Biochemist: The target is a thioredoxin family protein from Halothiobacillus sp., and the binder is a minibinder.

Target sequence: MGNGFYPDEWANVELKHLMQGSTLKQQTMDELKAAHPALFVLFGGIHCGVCQVIKPKLETLLSKNFPDIAFVYFDCEQHPDICGQSRVFSLPTIRFFLEGQLSLEKSRVFSLKELAQDIDRLYRLWHQ

Starting binder sequence: MIYSLEELKKIVINFPMEVKEEDKDLIKNVKSKEELLEVLEMLIKKDPDNEDYQILYQFVKSQ

Predicted structure:
Amino acid sequence: MGNGFYPDEWANVELKHLMQGSTLKQQTMDELKAAHPALFVLFGGIHCGVCQVIKPKLETLLSKNFPDIAFVYFDCEQHPDICGQSRVFSLPTIRFFLEGQLSLEKSRVFSLKELAQDIDRLYRLWHQ
Amino acid sequence: MIYSLEELKKIVINFPMEVKEEDKDLIKNVKSKEELLEVLEMLIKKDPDNEDYQILYQFVKSQ
């Protein structure tokens, strides 16, 4: 069923639909982590201008340099429940997972060069 | 979303894979959006194959 800080009085709801709602959103992240040993998630939004500029750059950078890393984008206006349960409080936010464990997180303003260097280092260590 | 000049400077510095230190200094020292656009035009001329500065120019201009 749900996880995290879910109060009992909620459980019927959403989970009520419960359960379908909140649980499905949590399951979506858990399913992505399980399906992709290396997973890069970008949280953004249509009204986040910088998100719209970095998204295609990140897609190209990852597909070209790290084709085995899955790239997933969530628009937090279209998926407010996923971003809420992920505790995304600022945009853009990136999270890089290796074997389901969060290995790197950056928010708002970050160097794309440094991001690529950090991913390269973590990815190489992971393949040792 | 509305970006201050200081936020625009940080975006311009952090988006490209490479920004020379002298160019970072030019970006940091602009005093207006118009000056930032002038610096970006110069950077485009210096490195015309680098799409990053063209993308940044259009982004800053739209703000």

Structures and binding effects alike are computed here, not measured. The first mutant is F59M. What does F59 do before the swap?

Structural biologist: F59 sits in the binder's helix 4 and lies against the target's G49, V50 and V53. With methionine there, the modelled interaction gets plainly stronger, so M59 is carried forward into the current lead. M59 still covers V50 and V53, and the binder's I11 now reaches the target's V109. There are losses too: the binder's Y3 no longer hydrogen-bonds to the backbone of G49 and V50, and M17 gives up K57. The contact list alone doesn't explain the gain. One possible reason is that methionine, nonpolar but not aromatic, suits the small valines better than a bulky ring.

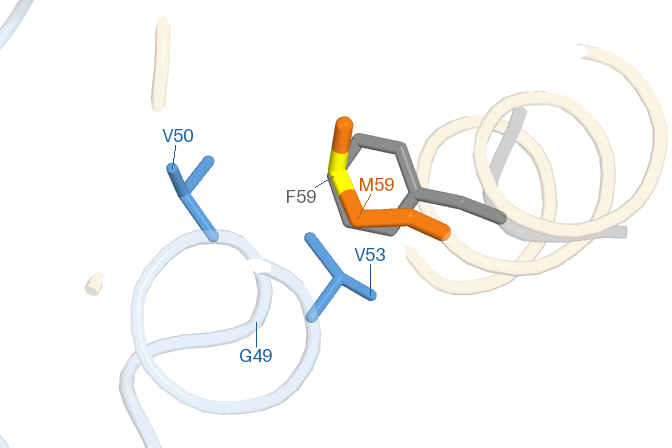
Close-up of F59M, with the old side chain in gray, the new one in orange, and the target's G49, V50 and V53 in blue. These views use one predicted model apiece and draw its polar contacts as dashes; only those that persist from model to model count as bonds in the text.

Biochemist: Next comes a double mutant in one binder loop, P16L with E18K. What are those two residues doing?

Structural biologist: P16 makes only slight contact with the target's K57. E18 does more: it rests against the target's K113 and forms a salt bridge with it. The pair of swaps is predicted to destabilize the complex severely, and the current lead stays as it is. The model finds no reliable placement for this mutant, so there are no new contacts to read. K18 would set a positive charge near the positive K113, which probably hurts, but the two swaps can't be separated here.

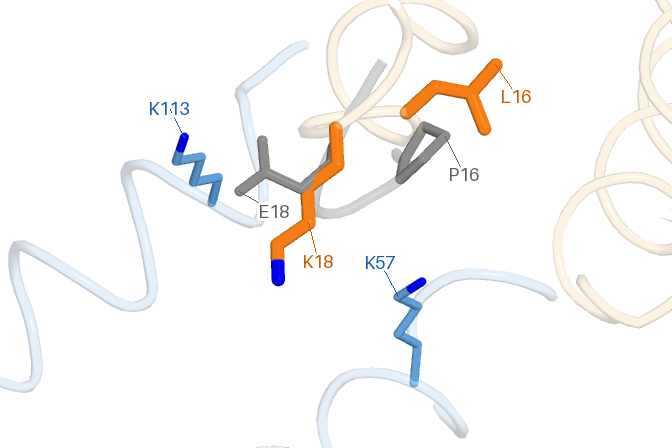
Close-up of P16L and E18K laid onto the earlier design's pose, with the target's K57 and K113.

Biochemist: Then D52Y, in helix 4. What does the aspartate offer, and can tyrosine replace it?

Structural biologist: D52 forms a salt bridge with the target's K57. Tyrosine is predicted to bind far more weakly, and D52 stays. Once again the modelled complex has no dependable arrangement. The likely reason is charge: tyrosine is neutral and much larger, so it can't restore the salt bridge.

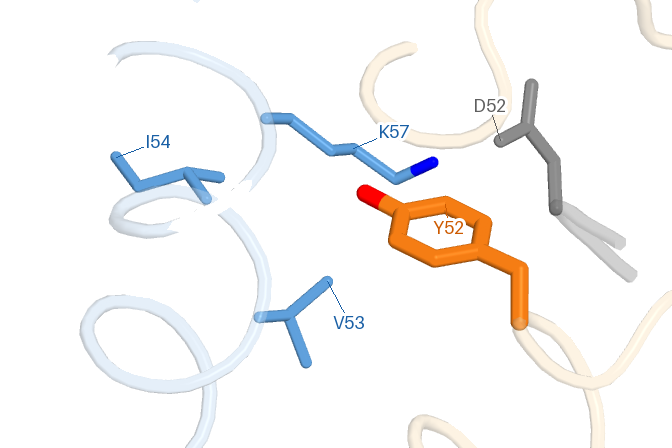
Close-up of D52Y, with the target's V53, I54 and K57.

Biochemist: The next mutant carries Y3F and M59F together. The second swap restores the starting residue, so what is at stake?

Structural biologist: In the current lead, Y3, in a loop near the binder's start, lies against the target's V50 and R108, while M59 covers V50 and V53. The predicted effect of the pair is strongly negative, and neither swap is kept. No trustworthy pose emerges. M59F alone would simply recreate the starting design, which does have a pose and is only plainly weaker by prediction. That points to Y3F for the extra damage, at least alongside F59. Phenylalanine lacks tyrosine's polar hydroxyl, which may be what is missed, although Y3 shows no hydrogen bond in this version of the lead.

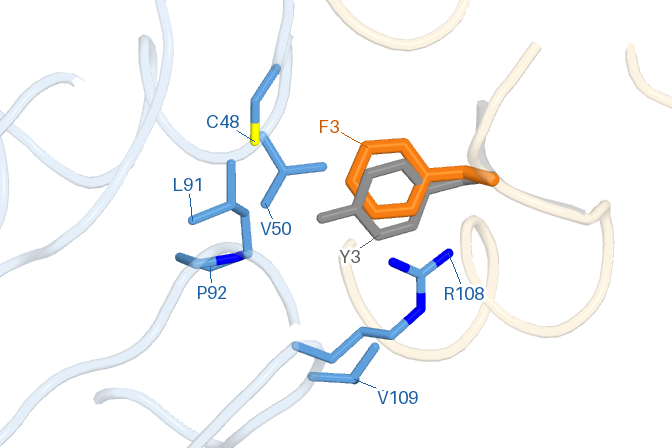
Close-up of Y3F laid onto the earlier design's pose, with the target's C48, V50, L91, P92, R108 and V109.

Biochemist: Now I11M in helix 1, paired with Q63H at the binder's far end. Which target residues do they meet?

Structural biologist: I11 nestles against the target's V50 and V109, and Q63 only grazes G49. Together the swaps make the modelled interface deteriorate sharply, so I11 and Q63 remain. The prediction gives no settled pose. Methionine's longer side chain may fit poorly between two valines, but Q63H could share the blame.

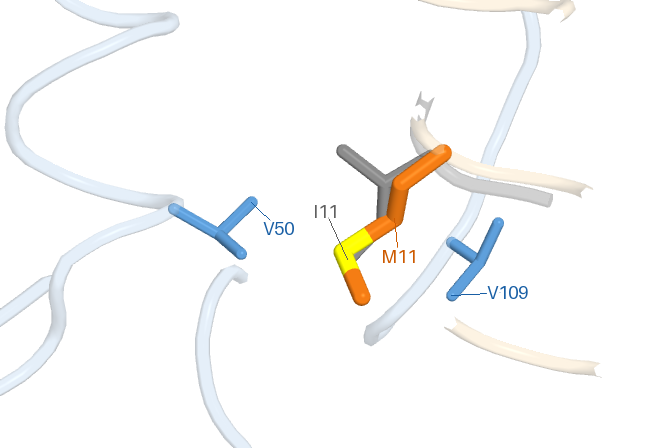
Close-up of I11M, with the target's V50 and V109.

Biochemist: N14G takes a side chain away altogether, in the middle of helix 1. What does N14 contribute?

Structural biologist: Its side chain lies on the target's F110 and S111, and its backbone hydrogen-bonds with the backbone of L112. Removing the side chain is predicted to stabilize the complex, a plain gain, and G14 joins the current lead. The backbone hydrogen bond to L112 survives. The contacts with F110 and S111 go, but the binder's E7 and K10 now both reach the target's V109. Glycine's small size probably lets the helix sit closer here, which would outweigh the lost contacts.

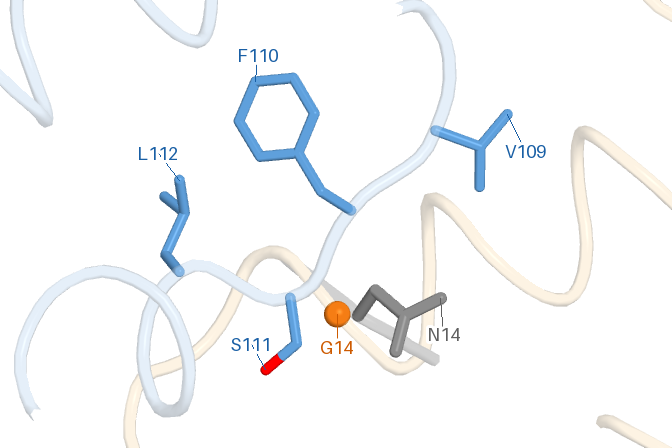
Close-up of N14G, with the target's V109, F110, S111 and L112.

Biochemist: The following mutant has M1Q and I11V. What do the old residues hold?

Structural biologist: M1, in the loop at the binder's start, touches the target's C48 and L91. I11 is against V50 and V109, as before. With both swaps the complex is predicted to bind more tightly, again by a plain margin, and Q1 and V11 are both kept. Q1 still touches C48 and L91, and adds a backbone-to-backbone hydrogen bond with H47 and another hydrogen bond to R108. V11 keeps both valine contacts. Glutamine is polar where methionine is not, so the new bond to R108 is a sensible explanation, but the gain can't be divided between the swaps.

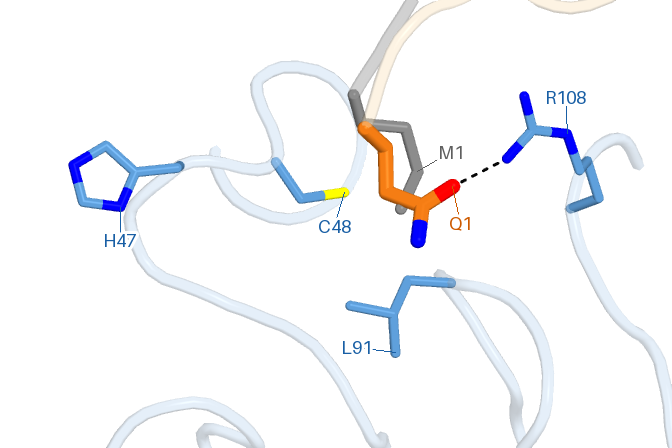
Close-up of M1Q, with the target's H47, C48, L91 and R108.

Biochemist: Back to helix 4 with D52E. The charge is the same, so does the salt bridge with the target's K57 carry over?

Structural biologist: It does, yet the modelled interaction gets weaker, and D52 stays. The visible loss is elsewhere: the binder's E18 no longer lies against the target's K113. Since the charge is unchanged, glutamate's extra length is the likelier problem, perhaps shifting the binder slightly.

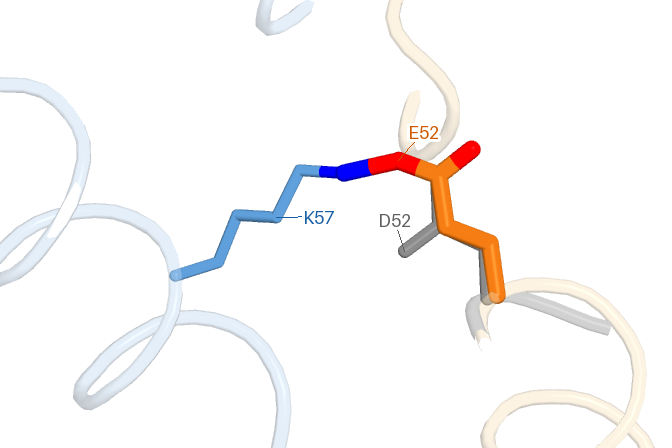
Close-up of D52E, with the target's K57.

Biochemist: G14E puts a large, charged side chain where the current lead has none. G14 has only its backbone hydrogen bond with the target's L112 to lose. Does it?

Structural biologist: No, that bond holds, and E14 even gains contact with the target's S111. Still, the swap is predicted to destabilize the complex by a large margin, and G14 remains. The binder's K10 loses its contact with V109. Glutamate's bulk probably crowds this close stretch of helix.

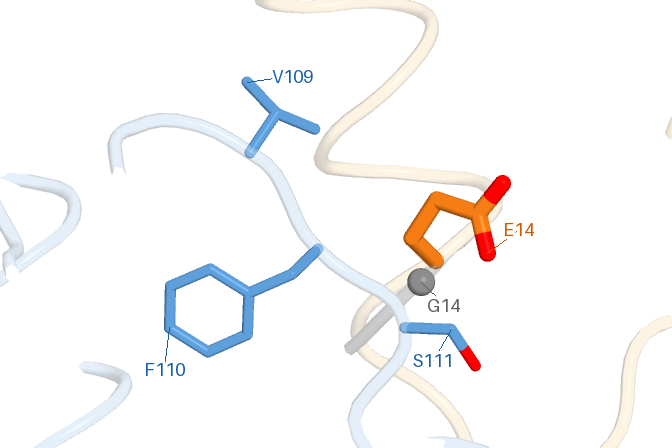
Close-up of G14E, with the target's V109, F110 and S111.

Biochemist: Two more swaps in helix 1 come together: E7D and F15M. What are the originals touching?

Structural biologist: E7 forms a salt bridge with the target's R108. F15 covers a broader patch: V53, I54, K57 and L112. The double mutant is predicted to bind more weakly, so neither swap is adopted. D7 keeps the salt bridge and touches V109, while M15 keeps V53, I54 and L112 but loses K57. That lost contact is the clearest change on the list, though the shorter acid at position 7 could matter as well. The pair doesn't tell us which.

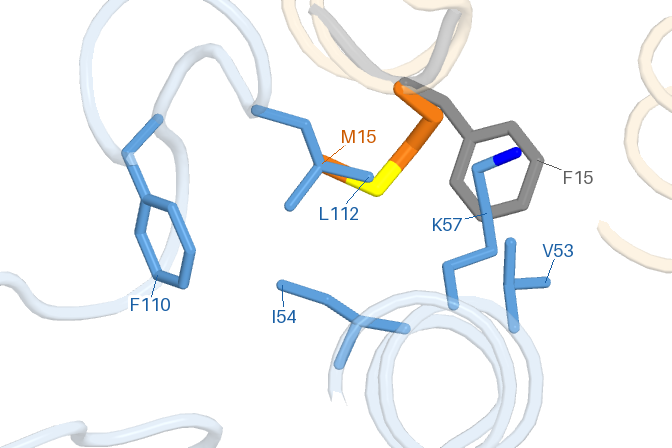
Close-up of F15M, with the target's V53, I54, K57, F110 and L112.

Biochemist: What about M17K, in the loop after helix 1?

Structural biologist: M17 lies against the target's L61, L112 and K113. With lysine in its place the modelled interface deteriorates badly, and M17 stays. K17 keeps only a faint touch on K113 and loses both leucines. A charged side chain is a poor partner for leucines, and its positive charge should also be repelled by K113.

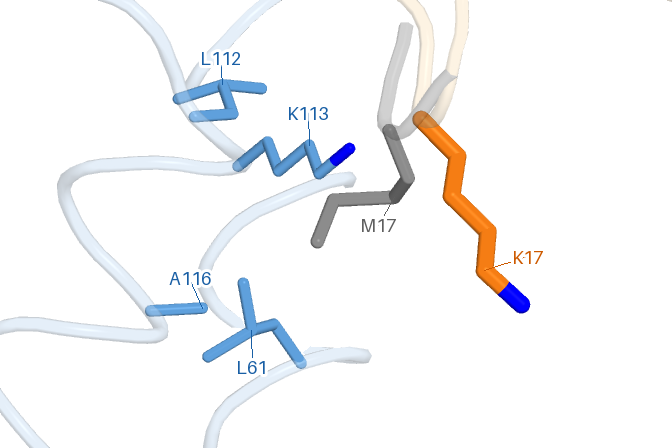
Close-up of M17K, with the target's L61, L112, K113 and A116.

Biochemist: P16E comes next, on its own. P16 only brushes the target's K57, so would a negative charge find a partner there?

Structural biologist: It doesn't. The predicted effect is strongly negative, and P16 is retained. E16 makes no lasting contact with the target, and its neighbour E18 loses both its packing and its salt bridge with K113. The loss at E18 is the likeliest reason: the new charge forms no salt bridge, while an existing one disappears.

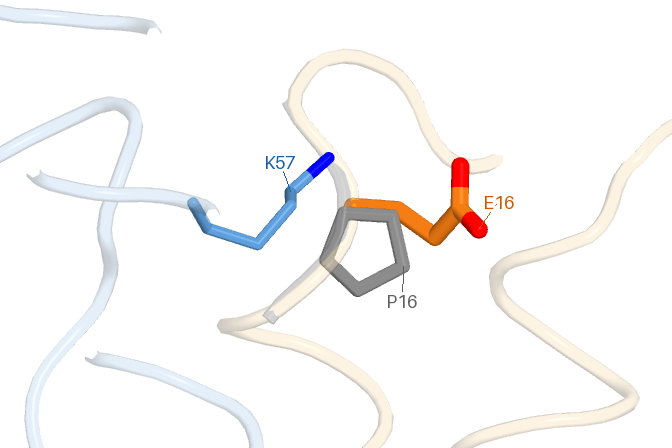
Close-up of P16E, with the target's K57.

Biochemist: G14V tries a nonpolar side chain at position 14. Could that fare differently from glutamate, with the L112 backbone bond still at stake?

Structural biologist: It fares no better. Valine is predicted to weaken binding greatly, G14 stays, and the model can't dock the mutant with any assurance. Glutamate and valine differ in charge and polarity but are both much larger than glycine, so size looks like the common fault.

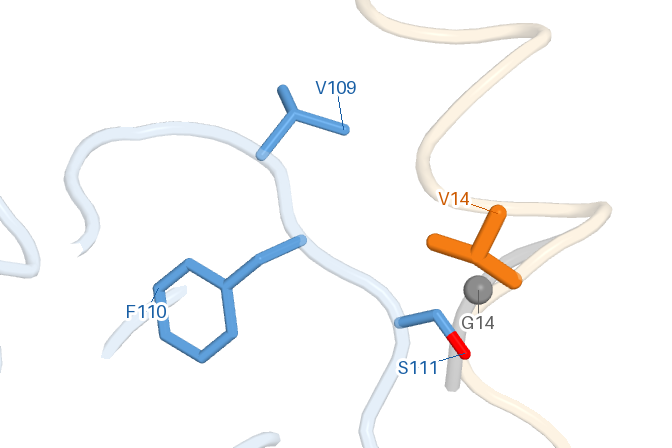
Close-up of G14V, with the target's V109, F110 and S111.

Biochemist: E7G removes the acid at position 7 entirely. How much rests on its salt bridge with the target's R108?

Structural biologist: A great deal, by this prediction: the complex is heavily destabilized, and E7 is kept. No credible pose is left to inspect. Glycine has no side chain and no charge to offer R108, which is probably the main loss.

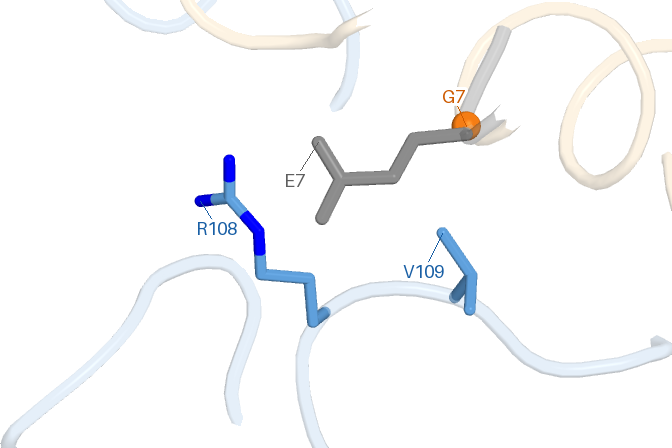
Close-up of E7G laid onto the earlier design's pose, with the target's R108 and V109.

Biochemist: I55V is a gentler swap in helix 4. What does I55 touch?

Structural biologist: Only the target's V53. The modelled interaction is essentially unchanged, and the current lead keeps I55. V55 touches V53 just as isoleucine does. Both are nonpolar and similar in shape, so a neutral result is unsurprising.

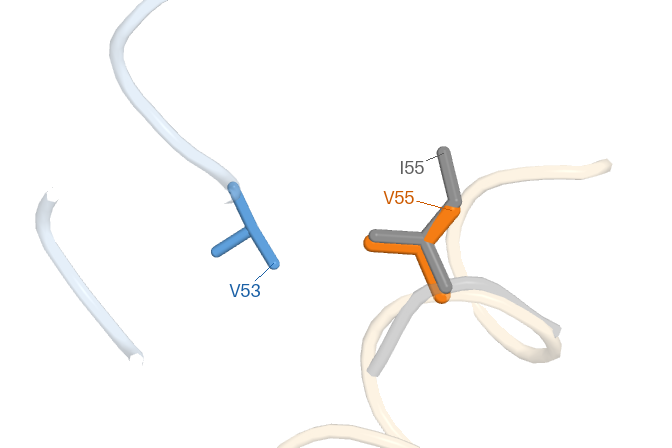
Close-up of I55V, with the target's V53.

Biochemist: And I2L, in the loop at the start of the binder?

Structural biologist: I2 contributes a hydrogen bond from its backbone to the target's R108. The swap has next to no predicted effect on binding, and I2 stays. L2 makes the same bond. Because the backbone makes it, exchanging one nonpolar side chain for another has little to disturb.

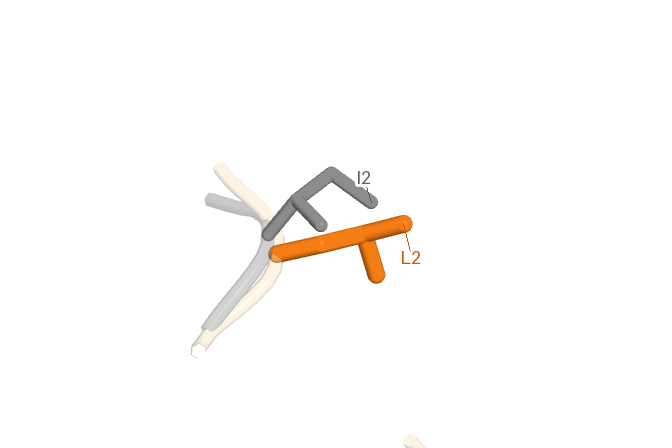
Close-up of I2L, with no target residue close enough to be drawn.

Biochemist: F15V returns to position 15, this time alone. F15 still covers the target's V53, I54, K57 and L112. Can a much smaller residue stand in?

Structural biologist: According to the model, yes: predicted binding stays about level, and F15 is retained. V15 keeps V53 and K57 but loses I54 and L112. The contact list would suggest a loss, so it doesn't account for this result. The position may mainly need something nonpolar, with no strict need for an aromatic ring.

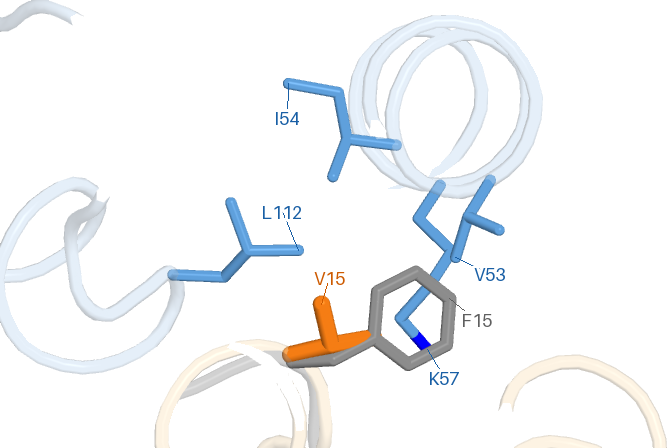
Close-up of F15V, with the target's V53, I54, K57 and L112.

Biochemist: Next is a double mutant, Y3R with Q63M. What does Y3 do in the current lead?

Structural biologist: More than before. It lies against the target's V50 and R108, and its side chain hydrogen-bonds to the backbone of L91 and R108. Q63 just skims G49 and V50. The two swaps are predicted to bind far more weakly, and both original residues stay. The mutant has no convincing modelled pose. Arginine at position 3 would bring a positive charge close to the positive R108, a likely source of trouble, though Q63M is not ruled out.

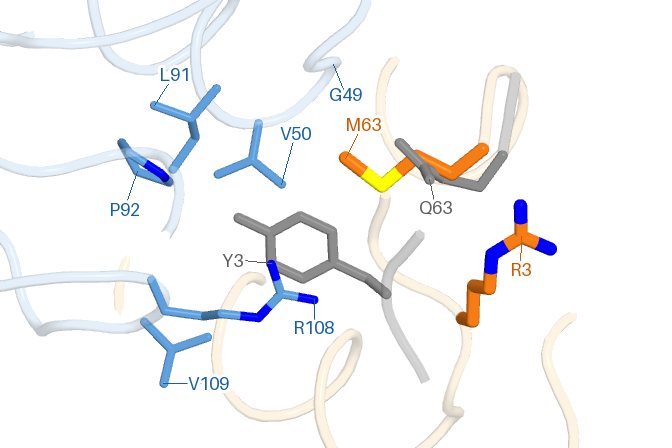
Close-up of Y3R and Q63M laid onto the earlier design's pose, with the target's G49, V50, L91, P92, R108 and V109.

Biochemist: V11L makes the side chain at position 11 larger again. V11 touches the target's V50 and V109. Does leucine keep them?

Structural biologist: It keeps both, but the modelled interface still deteriorates, plainly though not drastically, and V11 stays. The binder's M59 loses its contact with the target's G49. Leucine's extra size may push helix 1 slightly out of place.

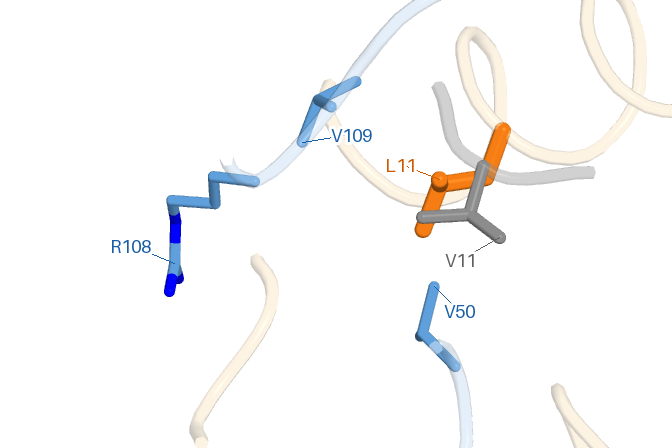
Close-up of V11L, with the target's V50, R108 and V109.

Biochemist: Which design stands as the best overall, then?

Structural biologist: The one with M1Q, I11V, N14G and F59M. It is predicted to bind far more tightly than the starting design, with a confident modelled interface.

Final binder sequence: QIYSLEELKKVVIGFPMEVKEEDKDLIKNVKSKEELLEVLEMLIKKDPDNEDYQILYQMVKSQ

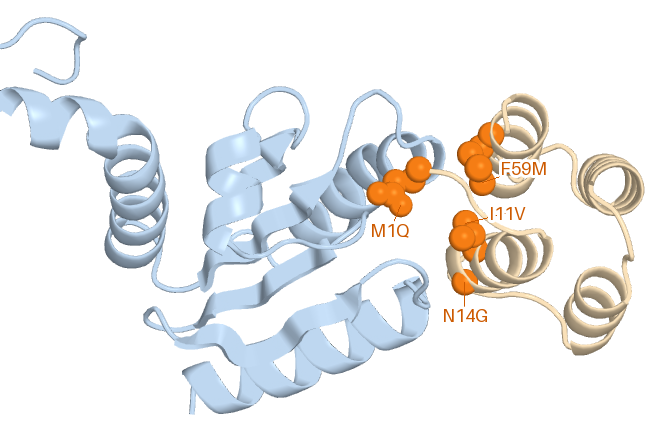
The whole final complex, with the target in pale blue, the binder in pale orange, and the side chains that differ from the start as orange spheres.

Biochemist: So what does this target want from a binder?

Structural biologist: The predictions favor a nonpolar centre ringed by well-placed charges. At the centre are the target's V50, V53 and V109. Position 11 favors a compact valine; leucine is worse alone, and methionine fails in company with Q63H. Position 59 favors methionine over phenylalanine. Position 55 accepts isoleucine or valine, and position 15 accepts phenylalanine or valine. Position 17 needs a nonpolar residue such as methionine against L61 and L112, not lysine.

Biochemist: And the charges?

Structural biologist: The target offers R108, K57 and K113, so the binder needs acids: E7 for R108, D52 for K57 and E18 for K113. Length matters as well as charge at position 52, where glutamate keeps the salt bridge but is predicted to be weaker. At position 7, losing the acid is very costly, while aspartate was tried only alongside F15M. Avoid adding positive charge near these residues: M17K fails alone, and E18K and Y3R fail in pairs.

Biochemist: That leaves the start of the binder, and positions 14 and 16.

Structural biologist: Keep Y3, whose side chain bonds to the target's backbone, though both swaps there came with others. Q1 looks useful for its hydrogen bonds, but it arrived together with I11V. Position 2 tolerates isoleucine or leucine, since its backbone does the work. Position 14 should stay glycine: asparagine is weaker by prediction, and glutamate and valine are much worse. Leave P16 alone too. It touches little, yet glutamate there is very damaging in the model, and leucine fails alongside E18K. A residue with few contacts can still matter.